# Substitutions in a minibinder against a lytic transglycosylase domain-containing protein

Target sequence: MPAKTLLTCLLLAAQTYNVPPVLLAGIYKAEGGRVGQEVANSNGTYDLGPMQINTIWVPVVAKKWGVTSTKARKAVRDDACTNVSVAAWILRNHLSETESLARALSYYHSRTPSYGQQYQMRVIGILRSNGLLKTER

Starting binder sequence: DEDDKLILKLFKALRLFQKWKKEIDDPEDVEGRFQAVVAYLAYPEEFTDEEMESIVKNGPTPEQLEKIRKLLAR

Modelled complex:
């Protein structure tokens, strides 16, 4: 899939779910996933596609769409625009829960504080190195 | 390579958009400039970099906005 299509859908998904587009772009860069990709985790789950969406979300998405979990998993894994839209929806859920951008980024990766905080720092670092965050000295 | 170049182009466009967004009172104006960034990524051959920077900074003309809307409806 061309990156042009994915990044276009990413911006539209950010608008749809009212999340900062820079955060989704940072997650995309940090994850480095590809359409069709499945990455096994030690706990028996998988991370799917460009935004590395964990399969724990598949039953929730399937119920939301009124389809089987098998169909939802395939769509999330194999369709770039579906993948980034679900990622935006996940991030919106975390933002609503935490009311904190930093904690929402942490939760996107892991609710285990050490893992989540390392991830959040990595995404923030990507955004800072690209001039996307305002910092005061 | 090409993916890396495109994400850098996206980051530049978003940096400009964030810089100038603060200066804009009208939500529809903000929306029009955001739609221009989307159109630029989807159809980069339809815009020069200079044209896009101007749209983000100054807002689209009515003609540019119509072009953007037609491109995004394709």
């Amino acid at each position: 899939m061309p990156a042009k299509t994915l990044l276009t859908c990413l911006l539209l998904a950010a608008q749809t779910y009212n999340v900062p587009p820079v955060l989704l772009a940072g997650i995309y860069k940090a994850e480095g996933g590809r359409v069709g990709q499945e990455v096994a985790n030690s706990n028996g789950t998988y991370d799917l596609g460009p935004m590395q969406i964990n399969t724990i979300w598949v039953p929730v998405v399937a119920k939301k769409w009124g389809v089987t979990s098998t169909k939802a998993r395939k769509a999330v894994r194999d369709d770039a625009c579906t993948n980034v839209s679900v990622a935006a929806w996940i991030l919106r859920n975390h933002l609503s829960e935490t009311e904190s951008l930093a904690r929402a980024l942490s939760y996107y990766h892991s609710r285990t504080p050490s893992y989540g905080q390392q991830y959040q720092m990595r995404v923030i670092g990507i955004l800072r190195s690209n001039g996307l965050l305002k910092t005061e000295r | 390579d090409e993916d890396d170049k495109l994400i850098l182009k996206l980051f530049k466009a978003l940096r400009l958009f964030q810089k100038w967004k603060k200066e804009i009172d009208d939500p529809e104006d903000v929306e029009g400039r955001f739609q221009a960034v989307v159109a630029y990524l989807a159809y980069p051959e339809e815009f020069t970099d200079e044209e896009m920077e101007s749209i983000v900074k100054n807002g689209p003309t009515p003609e540019q906005l119509e072009k953007i809307r037609k491109l995004l409806a394709r």

The target is a lytic transglycosylase domain-containing protein from an Alphaproteobacteria bacterium, and the binder is a helical protein of 74 residues. All structures here are models, and every effect on binding comes from a computed interface score rather than an experiment.

The site is largely hydrophobic. Binder helix 1 lays Ile7, Leu10, Phe11 and Leu14 across target Leu7, Leu11, Pro21, Val22, Ala25 and Tyr28, and also reaches target Asn130, Gly131 and Leu132. Binder helix 2 runs along the target helix carrying Lys4, Leu7, Leu11, Leu12 and Gln15. Each design is made from the running best, initially the starting binder, and compared with it.

## 1. I7F

I7F is predicted to bind worse. Binder Ile7, in helix 1, rests against target Leu7 and Tyr28. The phenylalanine variant cannot be placed confidently, so its contacts are unknown, but a rigid aromatic ring may be too bulky for this space.

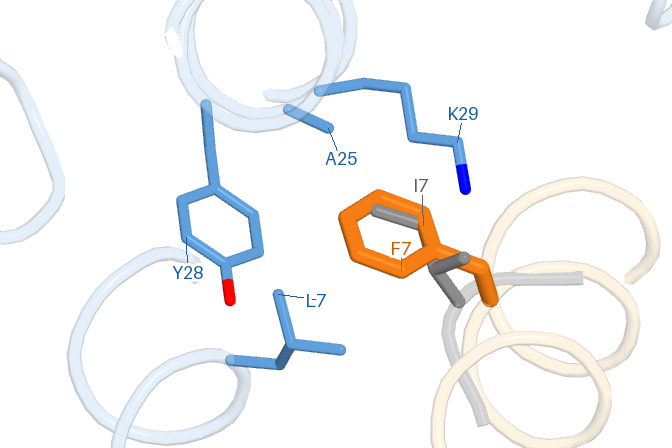
I7F beside target Leu7, Ala25, Tyr28 and Lys29, with the old side chain gray, the new one orange and target residues blue. The close-ups each come from a single predicted structure, whose polar contacts are dashed; some don't hold up in repeat predictions, and the text doesn't count them.

## 2. I7L/R15S/V37L

I7L/R15S/V37L is inferior by the score and has no reliable pose. In the running best, Ile7 meets target Leu7 and Tyr28, Val37 grazes target Leu11, and Arg15 hydrogen-bonds to the target Asn130 backbone while lying against Gly131. Serine is probably too short to make that bond, although this design cannot separate the three effects.

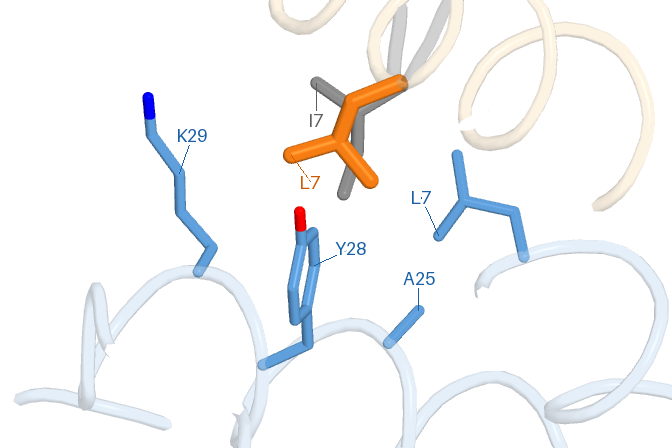
I7L with target Leu7, Ala25, Tyr28 and Lys29.

## 3. D3R

D3R is predicted to be harmful. Binder Asp3 touches target Ala3 from the start of helix 1, and the arginine variant's placement is uncertain. That contact explains little, but an acidic residue generally stabilizes the start of a helix, and reversing the charge may remove this benefit.

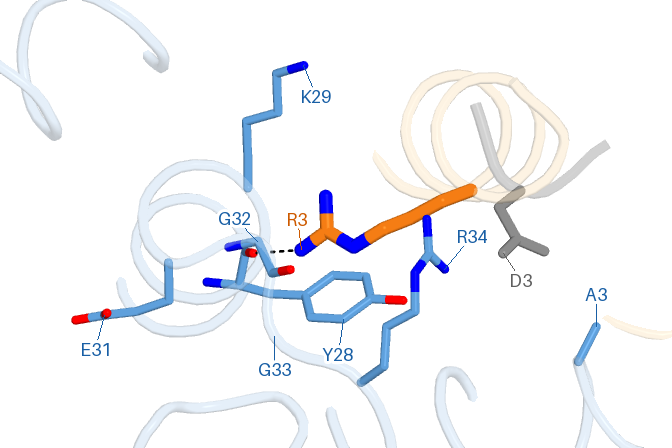
D3R with nearby target residues, including Ala3, Tyr28, Lys29 and Arg34.

## 4. R15I/E31K/L41H

R15I/E31K/L41H is predicted to bind far worse. No dependable complex emerges, and any of the substitutions could contribute. Isoleucine cannot reproduce the hydrogen bond from binder Arg15 to the target Asn130 backbone. Lysine reverses the charge of binder Glu31, which bonds to target Gln15. Histidine puts a polar ring where binder Leu41 covers target Leu7 and Leu11.

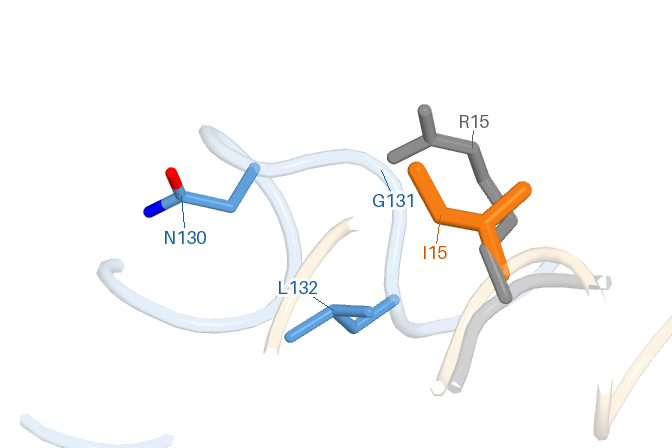
R15I next to target Asn130, Gly131 and Leu132.

## 5. L10F/R15H/Q18W

By the score, L10F/R15H/Q18W is far inferior. All three positions lie in binder helix 1, where Leu10 contacts target Leu7 and Leu11, Arg15 engages target Asn130 and Gly131, and Gln18 meets target Val22. Rings in place of these more flexible side chains may crowd the interface, but the model is too uncertain to show this.

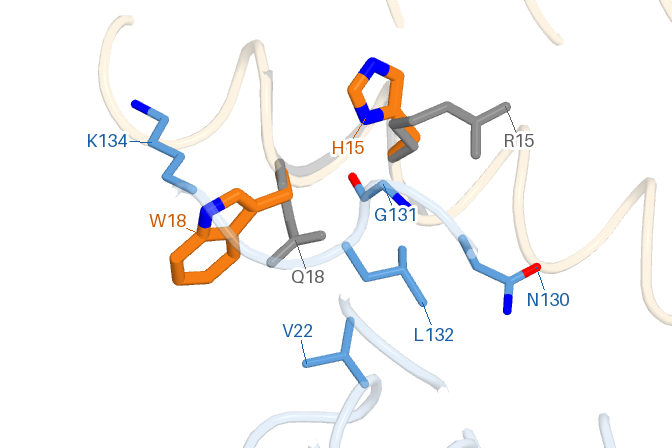
Q18W and R15H laid onto the earlier design's pose, near target Val22, Asn130, Gly131 and Leu132.

## 6. Q18K

Q18K alone is predicted to be very harmful. Binder Gln18 sits against target Val22, whereas the lysine variant finds no convincing position on the target. A plausible reading is that this hydrophobic edge accommodates a neutral amide much more readily than a positive charge.

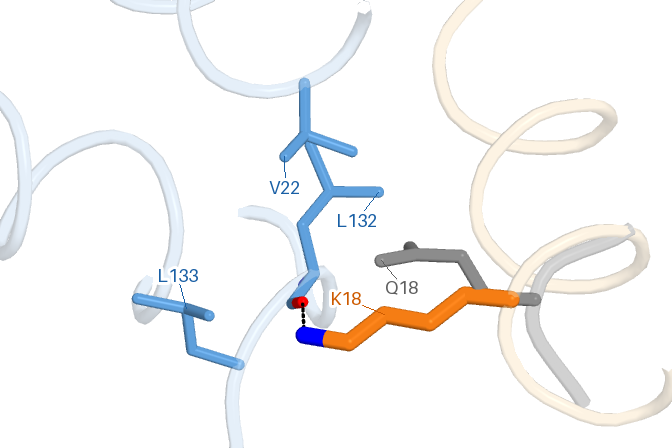
Q18K with target Val22, Leu132 and Leu133.

## 7. L8E/V37M/V38I

L8E/V37M/V38I is predicted to bind worse. Binder Leu8 has no consistent target contact and Val37 only brushes target Leu11, while Val38 nestles against target Leu11 and Leu12. Larger side chains on helix 2 might disturb that fit, or the new charge might unsettle helix 1. The new contacts are unresolved.

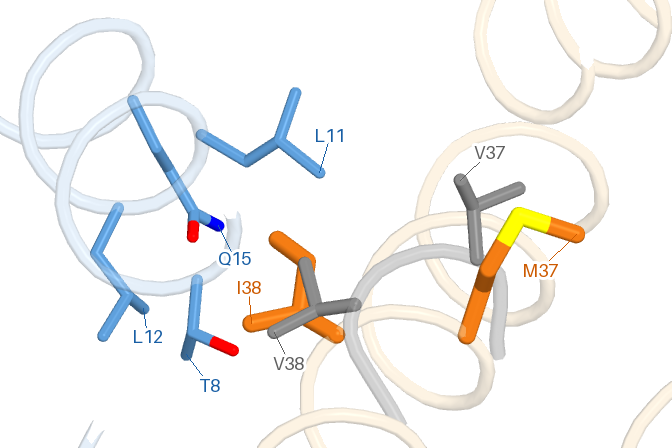
V38I and V37M facing target Thr8, Leu11, Leu12 and Gln15.

## 8. A42L

A42L is inferior by the score. Binder Ala42, late in helix 2, hydrogen-bonds through its backbone to target Lys4. The variant has no trustworthy pose, but such a close backbone approach may leave too little room for leucine.

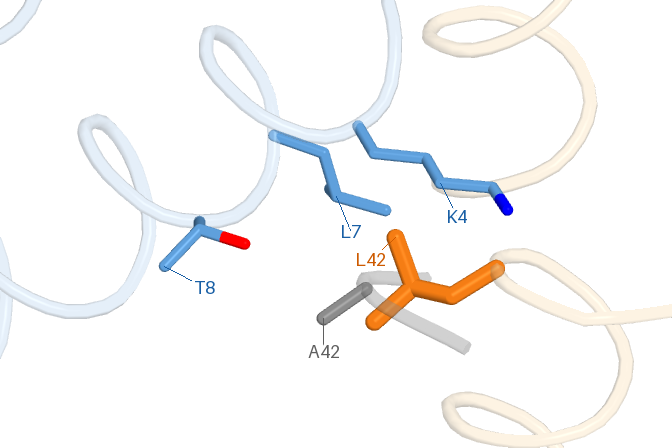
A42L beside target Lys4, Leu7 and Thr8.

## 9. I7L

I7L is predicted to bind better and becomes the running best. Binder Leu7 keeps the isoleucine's contacts with target Leu7 and Tyr28 and also reaches target Lys29. Moving the branch one carbon outward seems to improve the fit without the bulk of phenylalanine. The loss in design 2 therefore probably involves R15S, V37L or both.

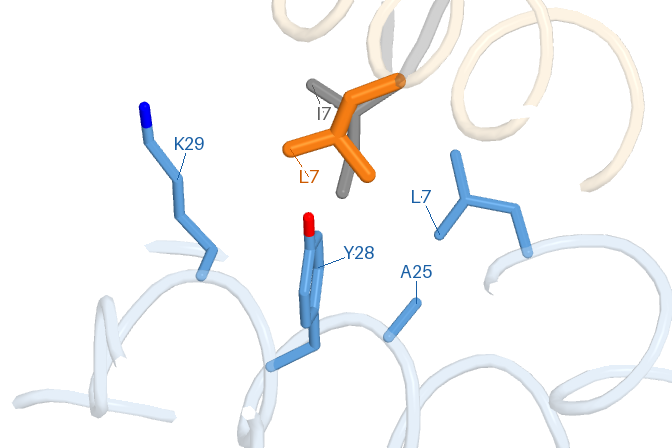
I7L among target Leu7, Ala25, Tyr28 and Lys29.

## 10. L8F/L10I/A42L

Added to I7L, L8F/L10I/A42L is predicted to be very harmful, and the binding mode becomes uncertain. Beforehand, binder Leu8 skims target Asn130, Leu10 lies against target Leu7 and Leu11, and the Ala42 backbone bonds to target Lys4. A42L is unfavorable alone in design 8. A beta-branched isoleucine at position 10 could add to the cost, though its share is unknown.

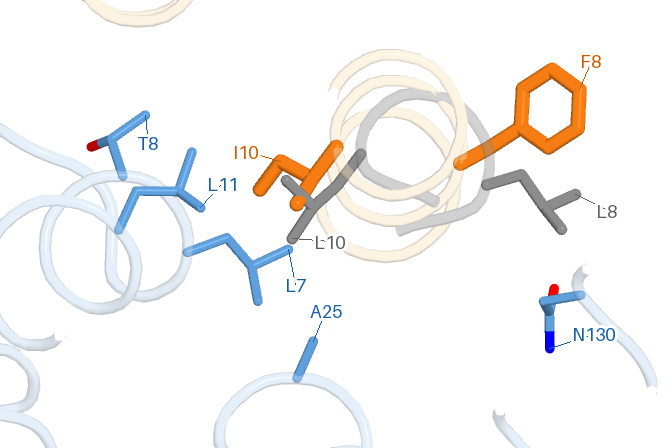
L10I and L8F with target Leu7, Thr8, Leu11, Ala25 and Asn130.

## 11. P44M

With P44M, the design is predicted to bind far worse. Binder Pro44, in the loop after helix 2, makes only a glancing contact with target Lys4, and the variant cannot be positioned reliably. So light a contact does not explain the loss; proline may instead help shape the loop.

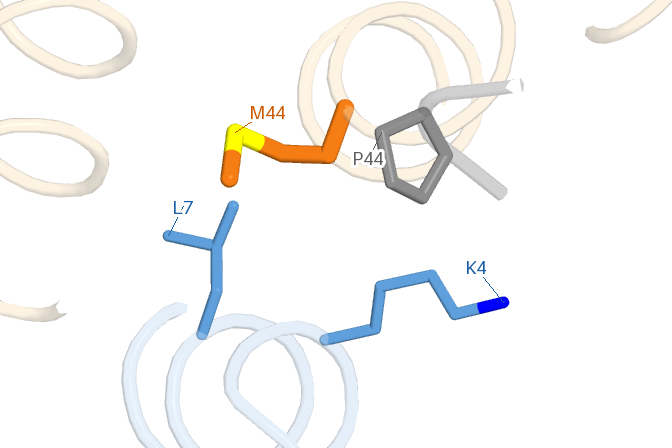
P44M near target Lys4 and Leu7.

## 12. L14V/Q18Y/A42Y

L14V/Q18Y/A42Y is far inferior by the score. Binder Leu14 covers target Pro21 and Val22, while Gln18 touches target Val22 and, in this running best, hydrogen-bonds to the target Leu132 backbone. Valine shortens the reach of position 14, and tyrosines could crowd both position 18 and the approach of binder residue 42 to target Lys4. Without a credible pose, these remain possibilities.

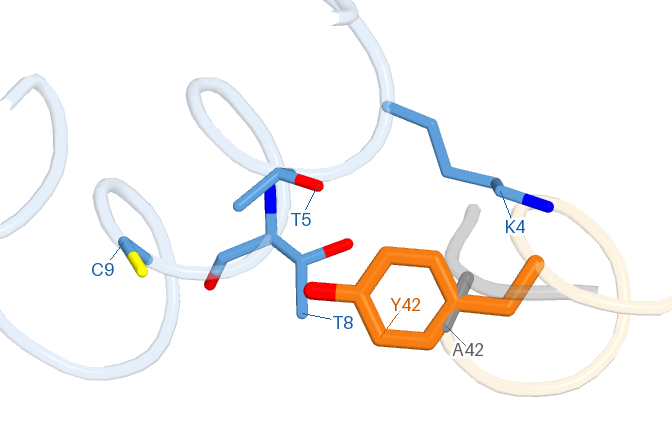
A42Y laid onto the earlier design's pose, with target Lys4, Thr5, Thr8 and Cys9.

## 13. V56L

V56L is predicted to bind far better and joins I7L in the running best. Position 56 lies in binder helix 3, where neither valine nor leucine makes lasting contact with the target. Elsewhere, binder Leu41 loses its contact with target Leu11, so the contacts do not explain the gain. Leucine favors helices more than valine does and may steady the binder's own fold.

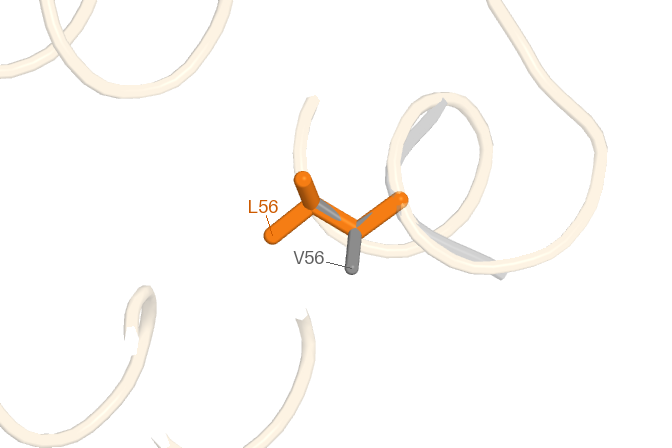
V56L, with no target residue close enough to be drawn.

## 14. L8F/E31Q/V38T

L8F/E31Q/V38T is predicted to be harmful. Binder Gln31 preserves the hydrogen bond to target Gln15, and Phe8 gives up only a marginal contact with target Asn130. Binder Thr38 still meets target Leu12 but loses Leu11. A hydroxyl in place of a methyl suits this leucine patch poorly, which makes V38T a plausible cause, though it is not tested alone.

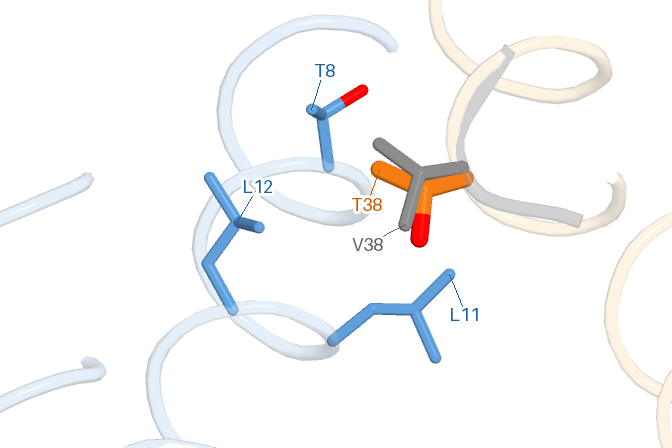
V38T against target Thr8, Leu11 and Leu12.

## 15. L41M/P44D/E45D

L41M/P44D/E45D is superior by the score, and all three substitutions are carried forward. Binder Met41 contacts target Leu11, whereas Leu41 contacts target Leu7. The salt bridge to target Lys4 moves from binder Glu45 to Asp44, replacing the proline's packing and leaving Asp45 without a steady target partner. Binder Phe34 also gains contact with target Pro21, and binder Ala42 with target Thr8. Helix 2 may be better seated, but no single substitution can take the credit.

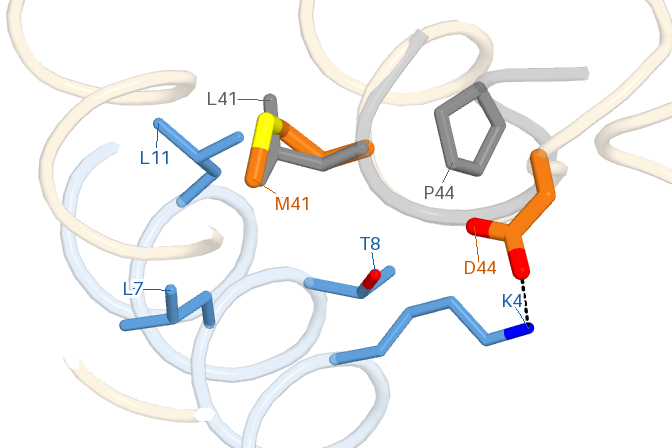
L41M and P44D with target Lys4, Leu7, Thr8 and Leu11.

## 16. K19L/K22R/A42P

K19L/K22R/A42P is predicted to bind far worse, with no well-defined complex. Binder Lys19 and Lys22, in helix 1, do not regularly touch the target, while Ala42 rests on target Thr8. Proline lacks a backbone amide hydrogen and could distort the end of helix 2, although the lysine substitutions may also matter.

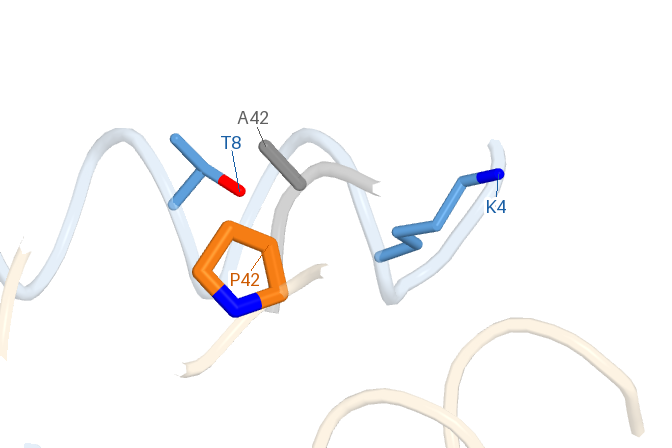
A42P laid onto the earlier design's pose, beside target Lys4 and Thr8.

## 17. R15V/K19L/V37Y

R15V/K19L/V37Y is predicted to be very harmful, leaving the running best unchanged. Valine cannot supply the hydrogen bond from binder Arg15 to the target Asn130 backbone, and tyrosine adds bulk where binder Val37 just reaches target Leu11. Binder Lys19 has no stable target contact to lose. The variant's placement is doubtful, so the cause stays open.

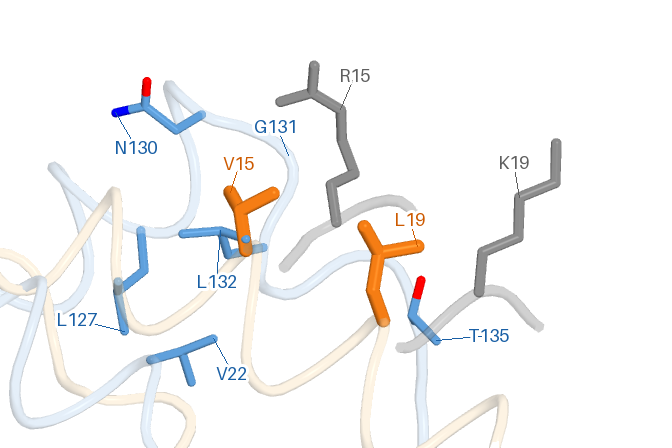
R15V and K19L laid onto the earlier design's pose, near target Val22, Asn130, Gly131 and Leu132.

## The final design

The overall best carries I7L/L41M/P44D/E45D/V56L. It is predicted to bind far better than the starting binder, and its interface is modelled with confidence.

Final sequence: DEDDKLLLKLFKALRLFQKWKKEIDDPEDVEGRFQAVVAYMAYDDEFTDEEMESILKNGPTPEQLEKIRKLLAR

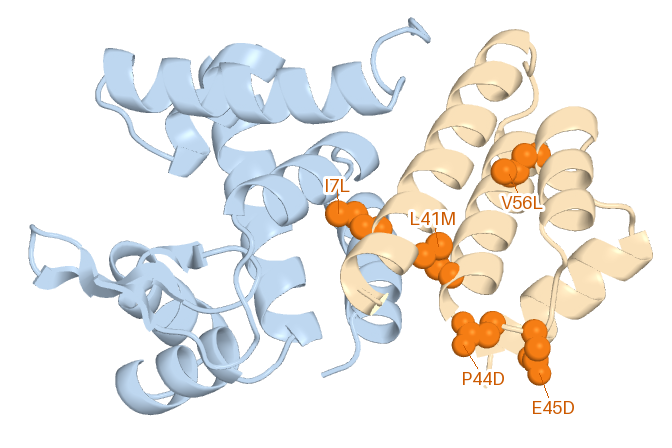
The whole final complex, with the target pale blue, the binder pale orange and side chains that differ from the start as orange spheres.

## What this target wants from a binder

The predictions favor a closely fitted hydrophobic face. On binder helix 1, Leu7 meets target Leu7, Tyr28 and Lys29, and is preferred over isoleucine or phenylalanine. Binder Leu10 covers target Leu7 and Leu11, Phe11 lies against target Ala25, Ile126, Asn130 and Leu132, and Leu14 covers target Pro21 and Val22. On helix 2, Phe34, Val38 and Met41 surround target Leu11, while the small Ala42 fits against target Thr8. Away from the interface, leucine is strongly favored over valine at binder position 56.

Around the rim, the favored design uses polar side chains. Binder Arg15 and Gln18 hydrogen-bond to the target backbone at Asn130 and Leu132, and binder Glu31 bonds to target Gln15. Binder Asp4 and Asp44 form salt bridges with target Lys29 and Lys4, respectively.

Single substitutions argue against arginine at binder position 3, phenylalanine at 7, lysine at 18, leucine at 42 and methionine at 44. The predictions also disfavor every design that replaces binder Leu10, Arg15, Val37 or Val38, but those substitutions always come with others, so the case for keeping each residue is less certain.